# An antibody against Orientia (p)ppGpp synthetase, residue by residue

We begin with an antibody Fv modelled against the (p)ppGpp synthetase of Orientia tsutsugamushi.

Here is the target sequence: MNQDKVELLLIKLLDRLNNIKTIFIKPAKRRQEIILETQQEFIPLAEYLKLPKIAIELNKYCELYAT

And here is our starting design: VH: EVQLVESGGGLVQPGGSLRLSCAASGFTISNYNMNWVRQAPGKGLEWVGEISRKKDSLTTHYAESVKGRFTISRDDSKNSLYLQMNSLKTEDTAVYYCARALKLKISGIPFYLNVEPWGQGTTVTVSS VL: DIVMTQTPLSLSVTPGQPASISCKSSQSLLDSNGENVLNWVLQKPGQSPQRLIYEASNRDSGVPDRFSGSGSGTDFTLKISRVEAEDVGVYYCMQSLGLLTFGQGTKLEIK

Computed backbone of the complex, before any changes:
């Protein structure tokens, strides 16, 4: 089950990375919710999975769209 | 590299107070639940208490042996965890460690990922 | 609180021989994703605790493959296939599904 859990978490991480690039389309309240969740849950997840380049990229988009 | 460094230990008389600090480097504690764990001389590891993330309302829990006497706090802007110890007893003599725990909520689902790293410890001696 | 019970509390092992440590929890350690939230920690003499195994069976970085963890639910085992002198210390099982709790520790010594 550890392999399946890691694969699931990686898929969710990559999904978030893809989706955060286009959050400018969303209403401001929704953008802030996505940014907050990304900072609080997905960036630590990327660090846990030992993917620091993804963590850096996620943070770049969080800062870009935070206004 | 990820590090935790405890400080503030020392010799104190029963009934006294002491404040321990845990400084984190190489990561941001704001994303982690933080824990204090202690080890009395010649004894096993004993959990002391935890504090949740600010987003999780800074909820604290304590072992019965310290409840009402110890207070855990955190200062995320200083990347630091604290343990205020009051009404100290000889039974509180121990090496005190801090440790982080990663508990995440991904797409609404809780994940309990990790307890690591451990600090090197700071020694508290409560003696008359 | 989840009670963790370790056996044996002490082992004396000839170098090159296997060792086995049991850990039982008072409640299942399976989380909602089917993962066992169980760690094995080694404290070498004079050192702070260091994680060996996480999620019951995953070796931490730099941990030799002679260490293996197994089990699920409430019953867990740490095995050392061939004990070496550097393996001396106290082994703790620890759960982090709820509030952190530890087994009593198993002291491993060389005969």
């Amino acid at each position: 089950m550890n392999q399946d859990k890691v694969e699931l978490l990686l898929i969710k991480l990559l999904d978030r990375l893809n989706n955060i690039k286009t959050i400018f389309i969303k209403p401001a309240k929704r953008r802030q919710e996505i940014i907050l969740e990304t900072q609080q849950e997905f960036i630590p997840l990327a660090e846990y999975l030992k993917l620091p380049k993804i963590a850096i990229e996620l943070n770049k988009y969080c800062e870009l769209y935070a206004t | 590299e990820v590090q935790l460094v405890e400080s503030g230990g020392g010799l104190v008389q029963p009934g006294g107070s002491l404040r321990l600090s845990c400084a984190a480097s190489g990561f941001t504690i704001s994303n982690y639940n933080m824990n204090w764990v202690r080890q009395a001389p010649g004894k096993g590891l004993e959990w002391v208490g935890e504090i949740s993330r600010k987003k999780d309302s800074l909820t604290t829990h304590y072992a019965e042996s310290v409840k009402g006497r110890f207070t855990i706090s955190r200062d995320d802007s200083k990347n630091s965890l604290y343990l205020q110890m009051n009404s100290l007893k000889t039974e509180d003599t121990a090496v005190y460690y801090c440790a982080r725990a990663l508990k995440l909520k991904i797409s609404g689902i809780p994940f309990y990922l990790n307890v690591e790293p451990w600090g090197q410890g700071t020694t508290v001696t409560v003696s008359s | 609180d989840i009670v963790m019970t370790q056996t044996p509390l002490s082992l004396s092992v000839t170098p090159g021989q296997p060792a086995s440590i049991s850990c039982k929890s008072s409640q299942s350690l399976l989380d909602s994703n089917g993962e066992n939230v169980l760690n094995w920690v080694l404290q070498k003499p004079g050192q702070s605790p260091q994680r060996l195994i996480y999620e019951a069976s995953n070796r931490d970085s730099g941990v030799p493959d002679r260490f293996s963890g197994s089990g699920s639910g409430t019953d867990f085992t740490l095995k050392i296939s061939r004990v070496e002198a550097e393996d001396v210390g106290v082994y703790y099982c620890m759960q982090s599904l709820g509030l952190l709790t530890f087994g009593q520790g198993t002291k491993l010594e060389i005969k």

Every structure and binding outcome here is a model's prediction, with nothing measured in an assay. Numbering runs sequentially along each chain, and binder residues carry the label VH or VL.

The antibody sits on a mostly helical surface. From CDR-H3, VH L104, I106 and F111 cover a hydrophobic patch that includes target L9, F42, P44 and L45, while VH L102 and L113 rest against target Y48. At one edge, VH R53 and K55 form salt bridges with target E41. At another, VL E55 pairs with target K5.

Each step makes one mutation in the current lead, our best design so far, and is judged against it.

## The CDR3 loops

We first evaluate VL S96F, in CDR-L3, and the predicted effect on binding is strongly favorable. Neither serine nor phenylalanine keeps a steady contact with the target, so direct contacts don't explain the gain. Perhaps the ring supports the neighboring loops. We carry VL S96F forward.

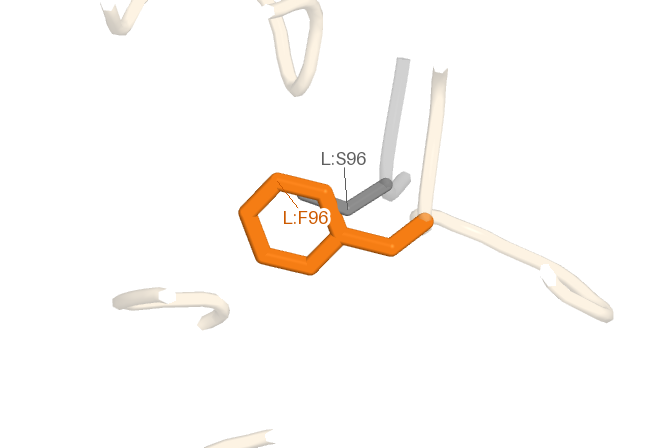
VL S96F, with the old side chain gray and the new one orange; target residues, blue in these close-ups, are too distant to appear here. Only one of the repeated predictions is pictured each time, with dashes for its possible hydrogen bonds; the text counts only contacts that most of the models share.

Next is VH K105R, in CDR-H3, and the computed verdict on binding is steady. Either residue hydrogen-bonds to target E41 through its own backbone, which probably makes the swap easy to accept. VL contacts with target M1 and N2 drop away at no apparent cost. We keep the lysine.

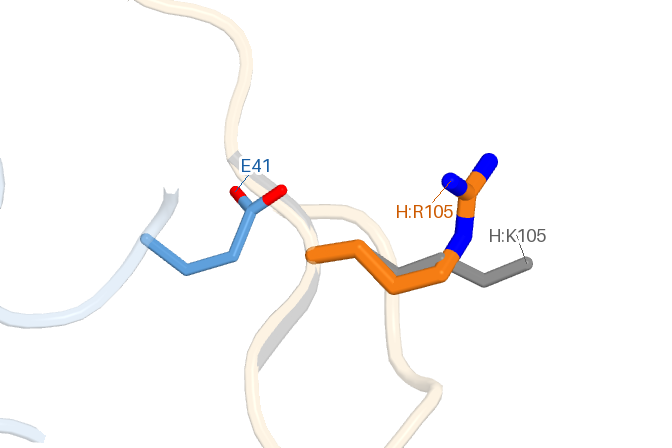
VH K105R beside target E41.

For the VH L113Y variant, in the same loop, the interface is predicted to bind far worse. Leucine rests against target Y48, but with tyrosine the model cannot place the antibody reliably. The larger, more polar ring may not fit, though we have no trustworthy contacts to check.

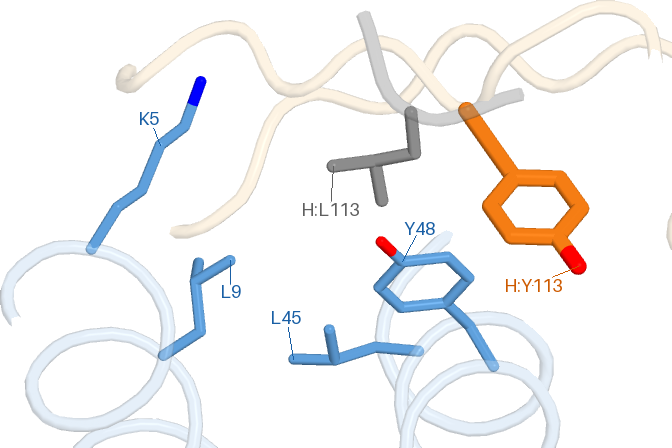
VH L113Y with target K5, L9, L45 and Y48.

## The rim and the target's N-terminal end

After VH N31F, in CDR-H1, predicted binding remains comparable. Asparagine touches target P44, and phenylalanine spreads onto target I43 and E47 as well. Covering more surface evidently need not improve a design, and the current lead stands.

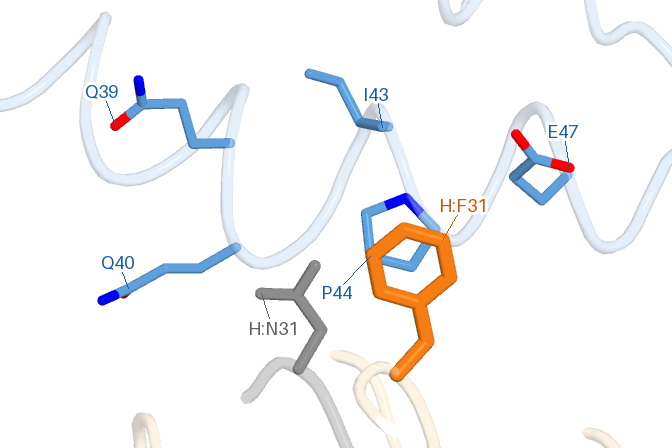
VH N31F with target Q39, Q40, I43, P44 and E47.

With the framework mutation VL Y54F, the antibody is expected to bind as before. Tyrosine leans on target M1 and hydrogen-bonds to its backbone, whereas phenylalanine, lacking the hydroxyl, holds no lasting contact. Chain ends are often mobile, which may make this grip worth little. The tyrosine stays.

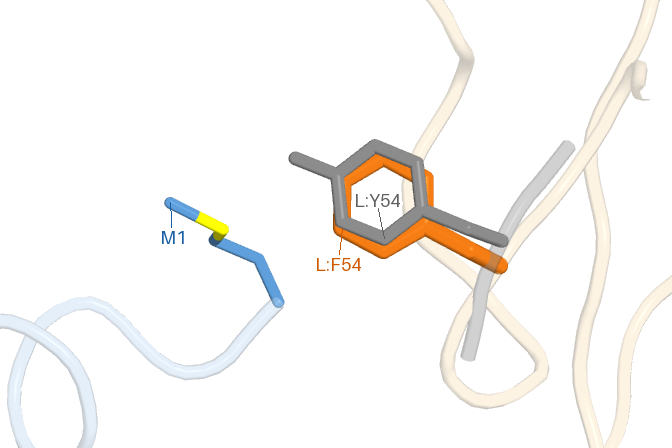
VL Y54F near target M1.

For VH F111Y, in CDR-H3, the model expects binding to hold. Both rings lie against target K5 and L9, suggesting that the shared aromatic surface does the work and the hydroxyl is merely tolerated. We stay with phenylalanine.

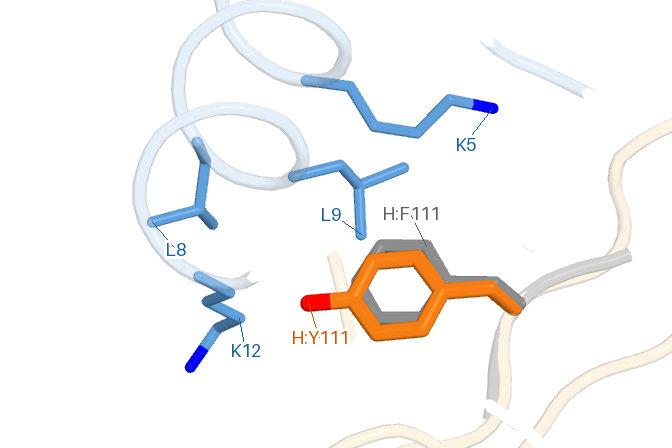
VH F111Y with target K5, L8, L9 and K12.

## In and around the hydrophobic patch

Now we evaluate VH L104K, in CDR-H3, and the predicted call is strongly unfavorable. Leucine covers target P44 and L45, while lysine leaves the model without a dependable arrangement of the complex. A likely reason is the cost of pulling a charge out of water onto a nonpolar surface.

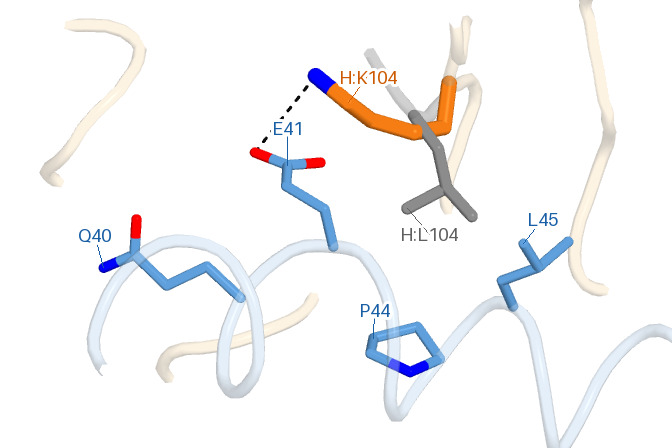
VH L104K with target Q40, E41, P44 and L45.

At the same position we try VH L104I, and the verdict is that predicted binding worsens. Isoleucine keeps target L45 but trades P44 for E41, and VH I106 loses target L45. New contacts elsewhere, including a hydrogen bond from VH Y32 to target E47, don't compensate. These isomers differ in where they branch, so shape seems to matter alongside hydrophobicity.

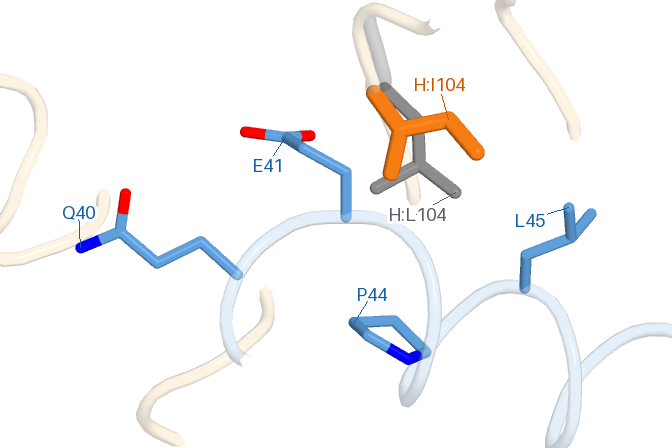
VH L104I among target Q40, E41, P44 and L45.

The VH P110I variant, further along CDR-H3, binds no differently in the model. Neither residue engages the target consistently. Elsewhere, VL N58 picks up target N2 as VL E35 lets it go, and VL Y54 loses its hydrogen bond to target M1. That edge again looks forgiving, and the current lead is unchanged.

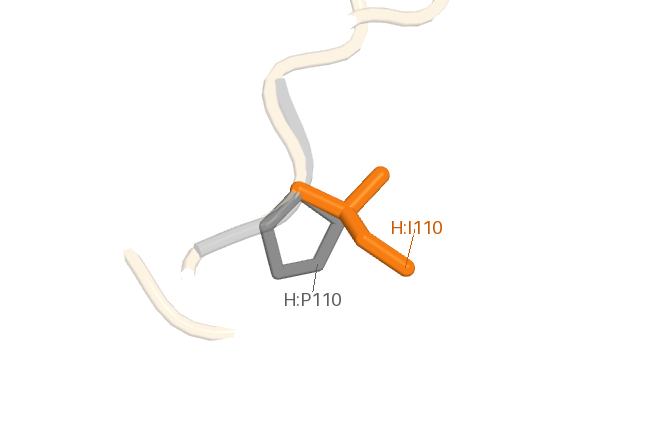
VH P110I, with no target residue near enough to draw.

After VH L104Y, predicted binding deteriorates sharply. Tyrosine still reaches target P44 but gives up L45, and a new backbone hydrogen bond from VH S107 to target E37 doesn't rescue it. Taken with lysine and isoleucine, this suggests that leucine has the shape and chemistry to cover target P44 and L45 together.

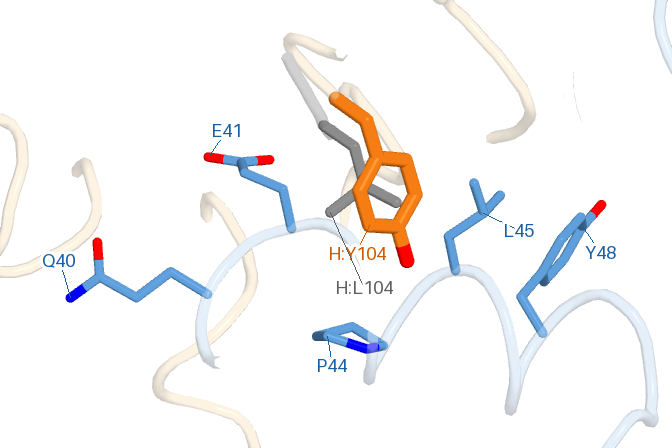
VH L104Y with target Q40, E41, P44, L45 and Y48.

With VH L113W, the antibody is expected to bind much less readily. Tryptophan meets target Y48 just as leucine does. VH I106 gains target L9, while VL contacts with target M1 and N2 slip. Those shifts hardly explain so large a drop, though the bulky ring may strain the loop's fit.

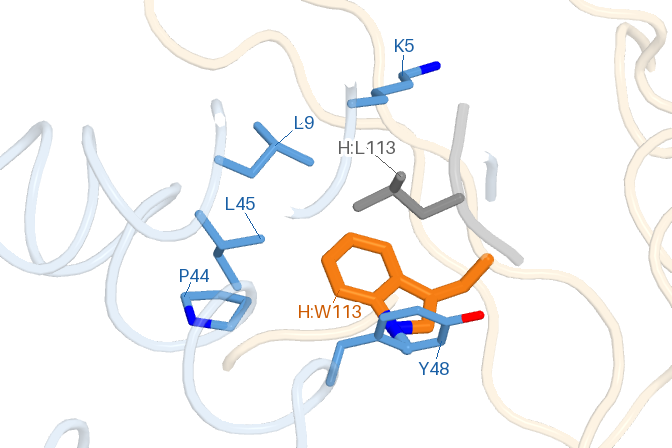
VH L113W with target K5, L9, P44, L45 and Y48.

For VL N58L, in CDR-L2, the model expects binding to hold level. Asparagine touches target M1, and leucine touches target N2 instead. A greasier side chain seems to earn nothing at this edge, so we leave it behind.

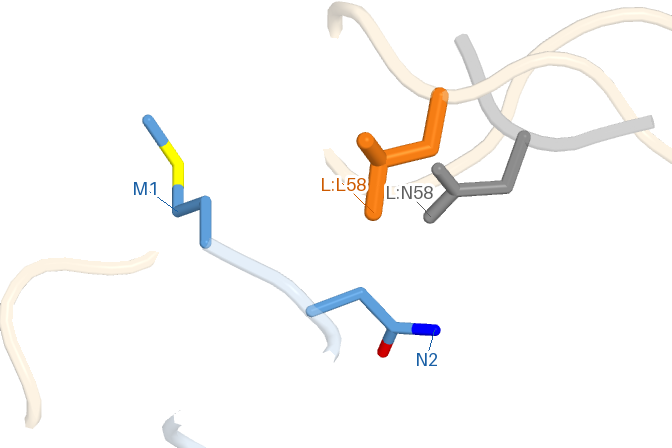
VL N58L beside target M1 and N2.

Back in CDR-H3 we evaluate VH L113V, and the computed call is strongly unfavorable. Valine retains target Y48 and adds M1, and VL E35 exchanges its contact with target N2 for a salt bridge to K5. Again the contacts offer no clear explanation. Since a smaller residue fares badly, as the aromatics do, we infer a need for leucine's particular length and shape.

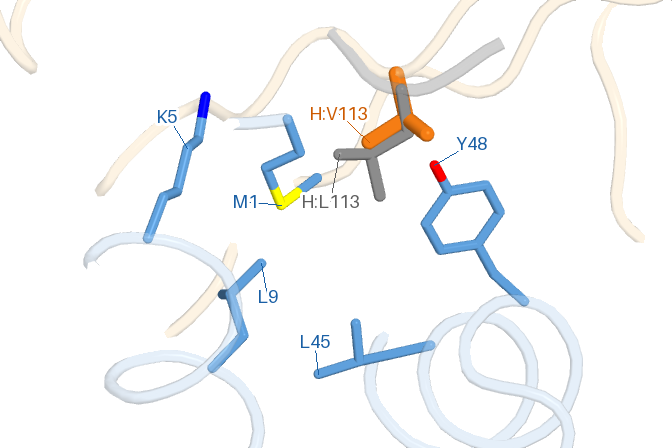
VH L113V with target M1, K5, L9, L45 and Y48.

## CDR-H2 and the middle of CDR-H3

We turn to VH K55A, in CDR-H2, and the verdict is that predicted binding improves. In the current lead, this lysine rests on target Q40 and no longer has its original salt bridge to target E41. Alanine keeps the Q40 contact, while backbone hydrogen bonds appear from VH S107 to target E37 and from VH L113 to target Y48. Trimming a long, charged side chain may let CDR-H3 settle more closely. VH K55A joins VL S96F in the current lead.

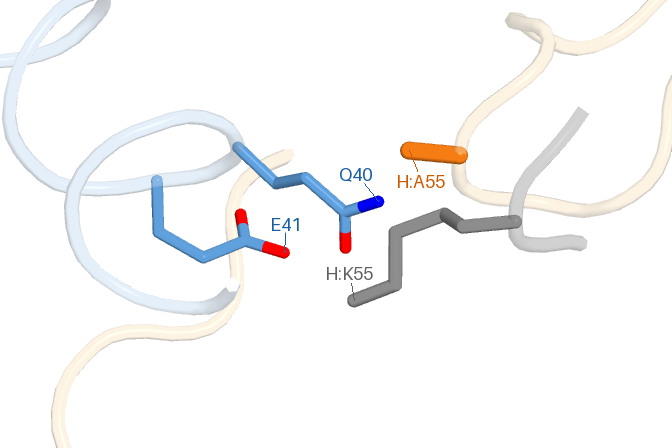
VH K55A beside target Q40 and E41.

For the VH F111I variant, the modelled interface binds far worse. Phenylalanine now spans target K5, L8 and L9, whereas isoleucine reaches only L9, and the bond from VH S107 to target E37 disappears. Recall that tyrosine is tolerated here in the earlier lead. The position appears to need a broad, flat ring.

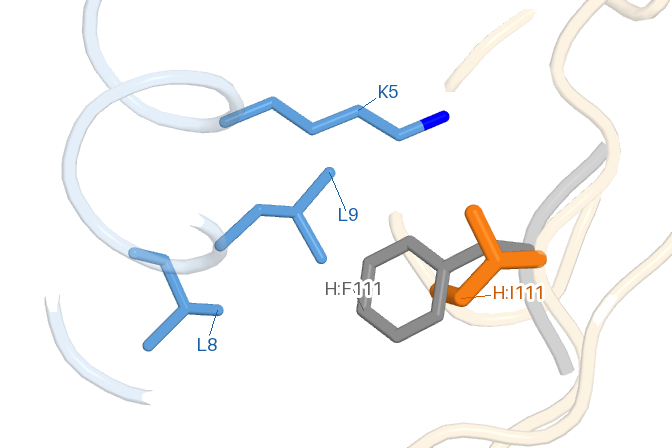
VH F111I with target K5, L8 and L9.

After VH S107W, in CDR-H3, computed binding deteriorates greatly. Tryptophan finds target K12 and F42 but forfeits serine's backbone hydrogen bond to target E37. VH I106 also loses target L45, and VH L113 its hydrogen bond to target Y48. The large ring probably makes its contacts by displacing the rest of the loop.

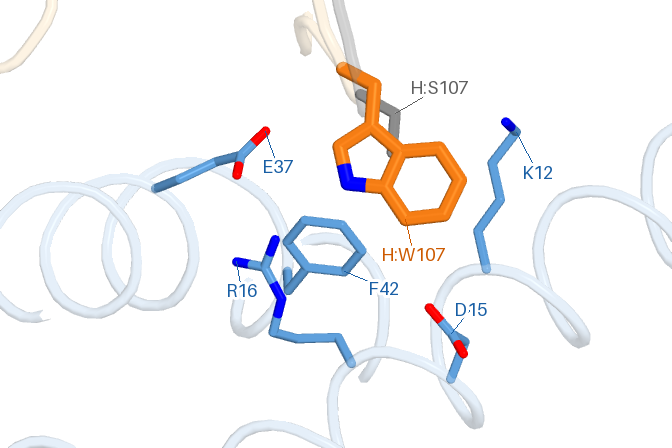
VH S107W with target K12, D15, R16, E37 and F42.

With VH R53K, in CDR-H2, the antibody is predicted to bind about as readily as before. Lysine preserves both the salt bridge to target E41 and the hydrogen bond to the backbone of target Q40. Nearby, CDR-H1 gains hydrogen bonds while CDR-H3 sheds some packing. Either positive residue seems to serve, and we keep arginine.

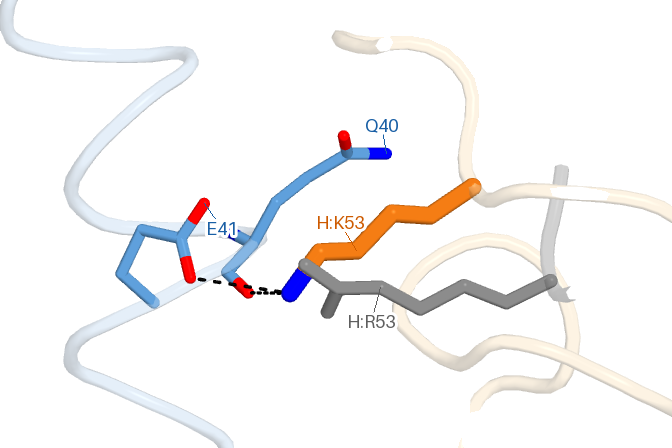
VH R53K beside target Q40 and E41.

For VH I106M, in CDR-H3, the model expects binding to fall. Isoleucine nestles among target K12, E41, F42 and L45, while methionine keeps only F42 and L45. VH F111 also shifts from target K5 to K12. A flexible, unbranched chain probably fills this space less well, so isoleucine stays.

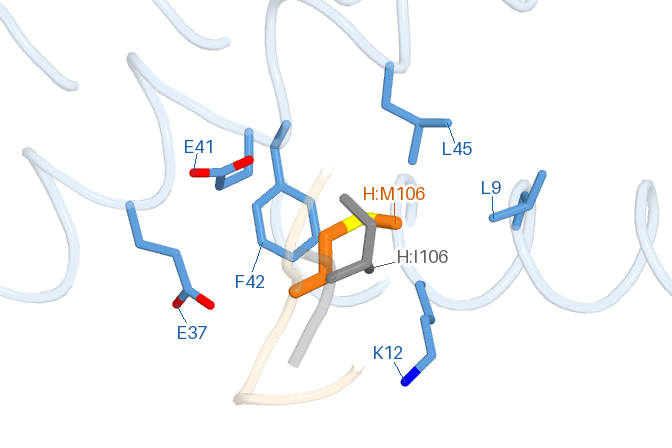
VH I106M with target L9, K12, E37, E41, F42 and L45.

## The whole interface

Our best design combines VL S96F and VH K55A. It is predicted to bind far better than the starting design, with moderate confidence in the modelled interface.

Here is its sequence: VH: EVQLVESGGGLVQPGGSLRLSCAASGFTISNYNMNWVRQAPGKGLEWVGEISRKADSLTTHYAESVKGRFTISRDDSKNSLYLQMNSLKTEDTAVYYCARALKLKISGIPFYLNVEPWGQGTTVTVSS VL: DIVMTQTPLSLSVTPGQPASISCKSSQSLLDSNGENVLNWVLQKPGQSPQRLIYEASNRDSGVPDRFSGSGSGTDFTLKISRVEAEDVGVYYCMQFLGLLTFGQGTKLEIK

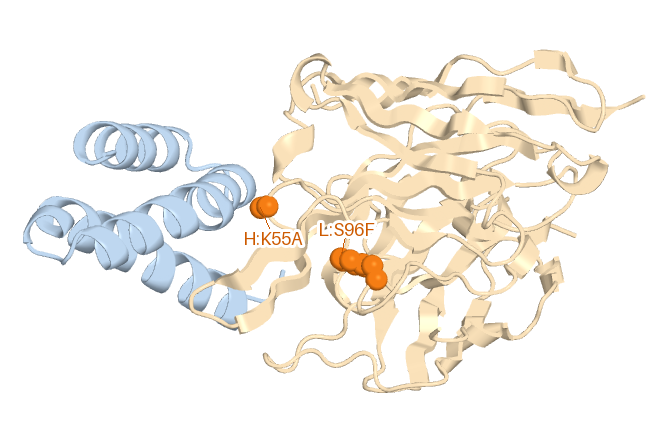
The final complex, with the target pale blue, the binder pale orange, and the side chains of VL S96F and VH K55A as orange spheres.

So what does this target want? The predictions favor a closely fitted, hydrophobic CDR-H3. That means leucine at VH 104 over target P44 and L45, isoleucine at VH 106 against target F42 and its neighbors, an aromatic ring at VH 111 along target K5, L8 and L9, and leucine at VH 113 beside target Y48.

Around that core, they favor alanine over lysine at VH 55 and phenylalanine at VL 96, which apparently acts indirectly. Arginine or lysine at VH 53 can pair with target E41, and the contacts with target M1 and N2 tolerate change.

They argue against charge at VH 104, bulky aromatics at VH 104, 107 or 113, and the assumption that one aliphatic residue can stand in for another. On this surface, the predictions reward a matching shape more than an added contact.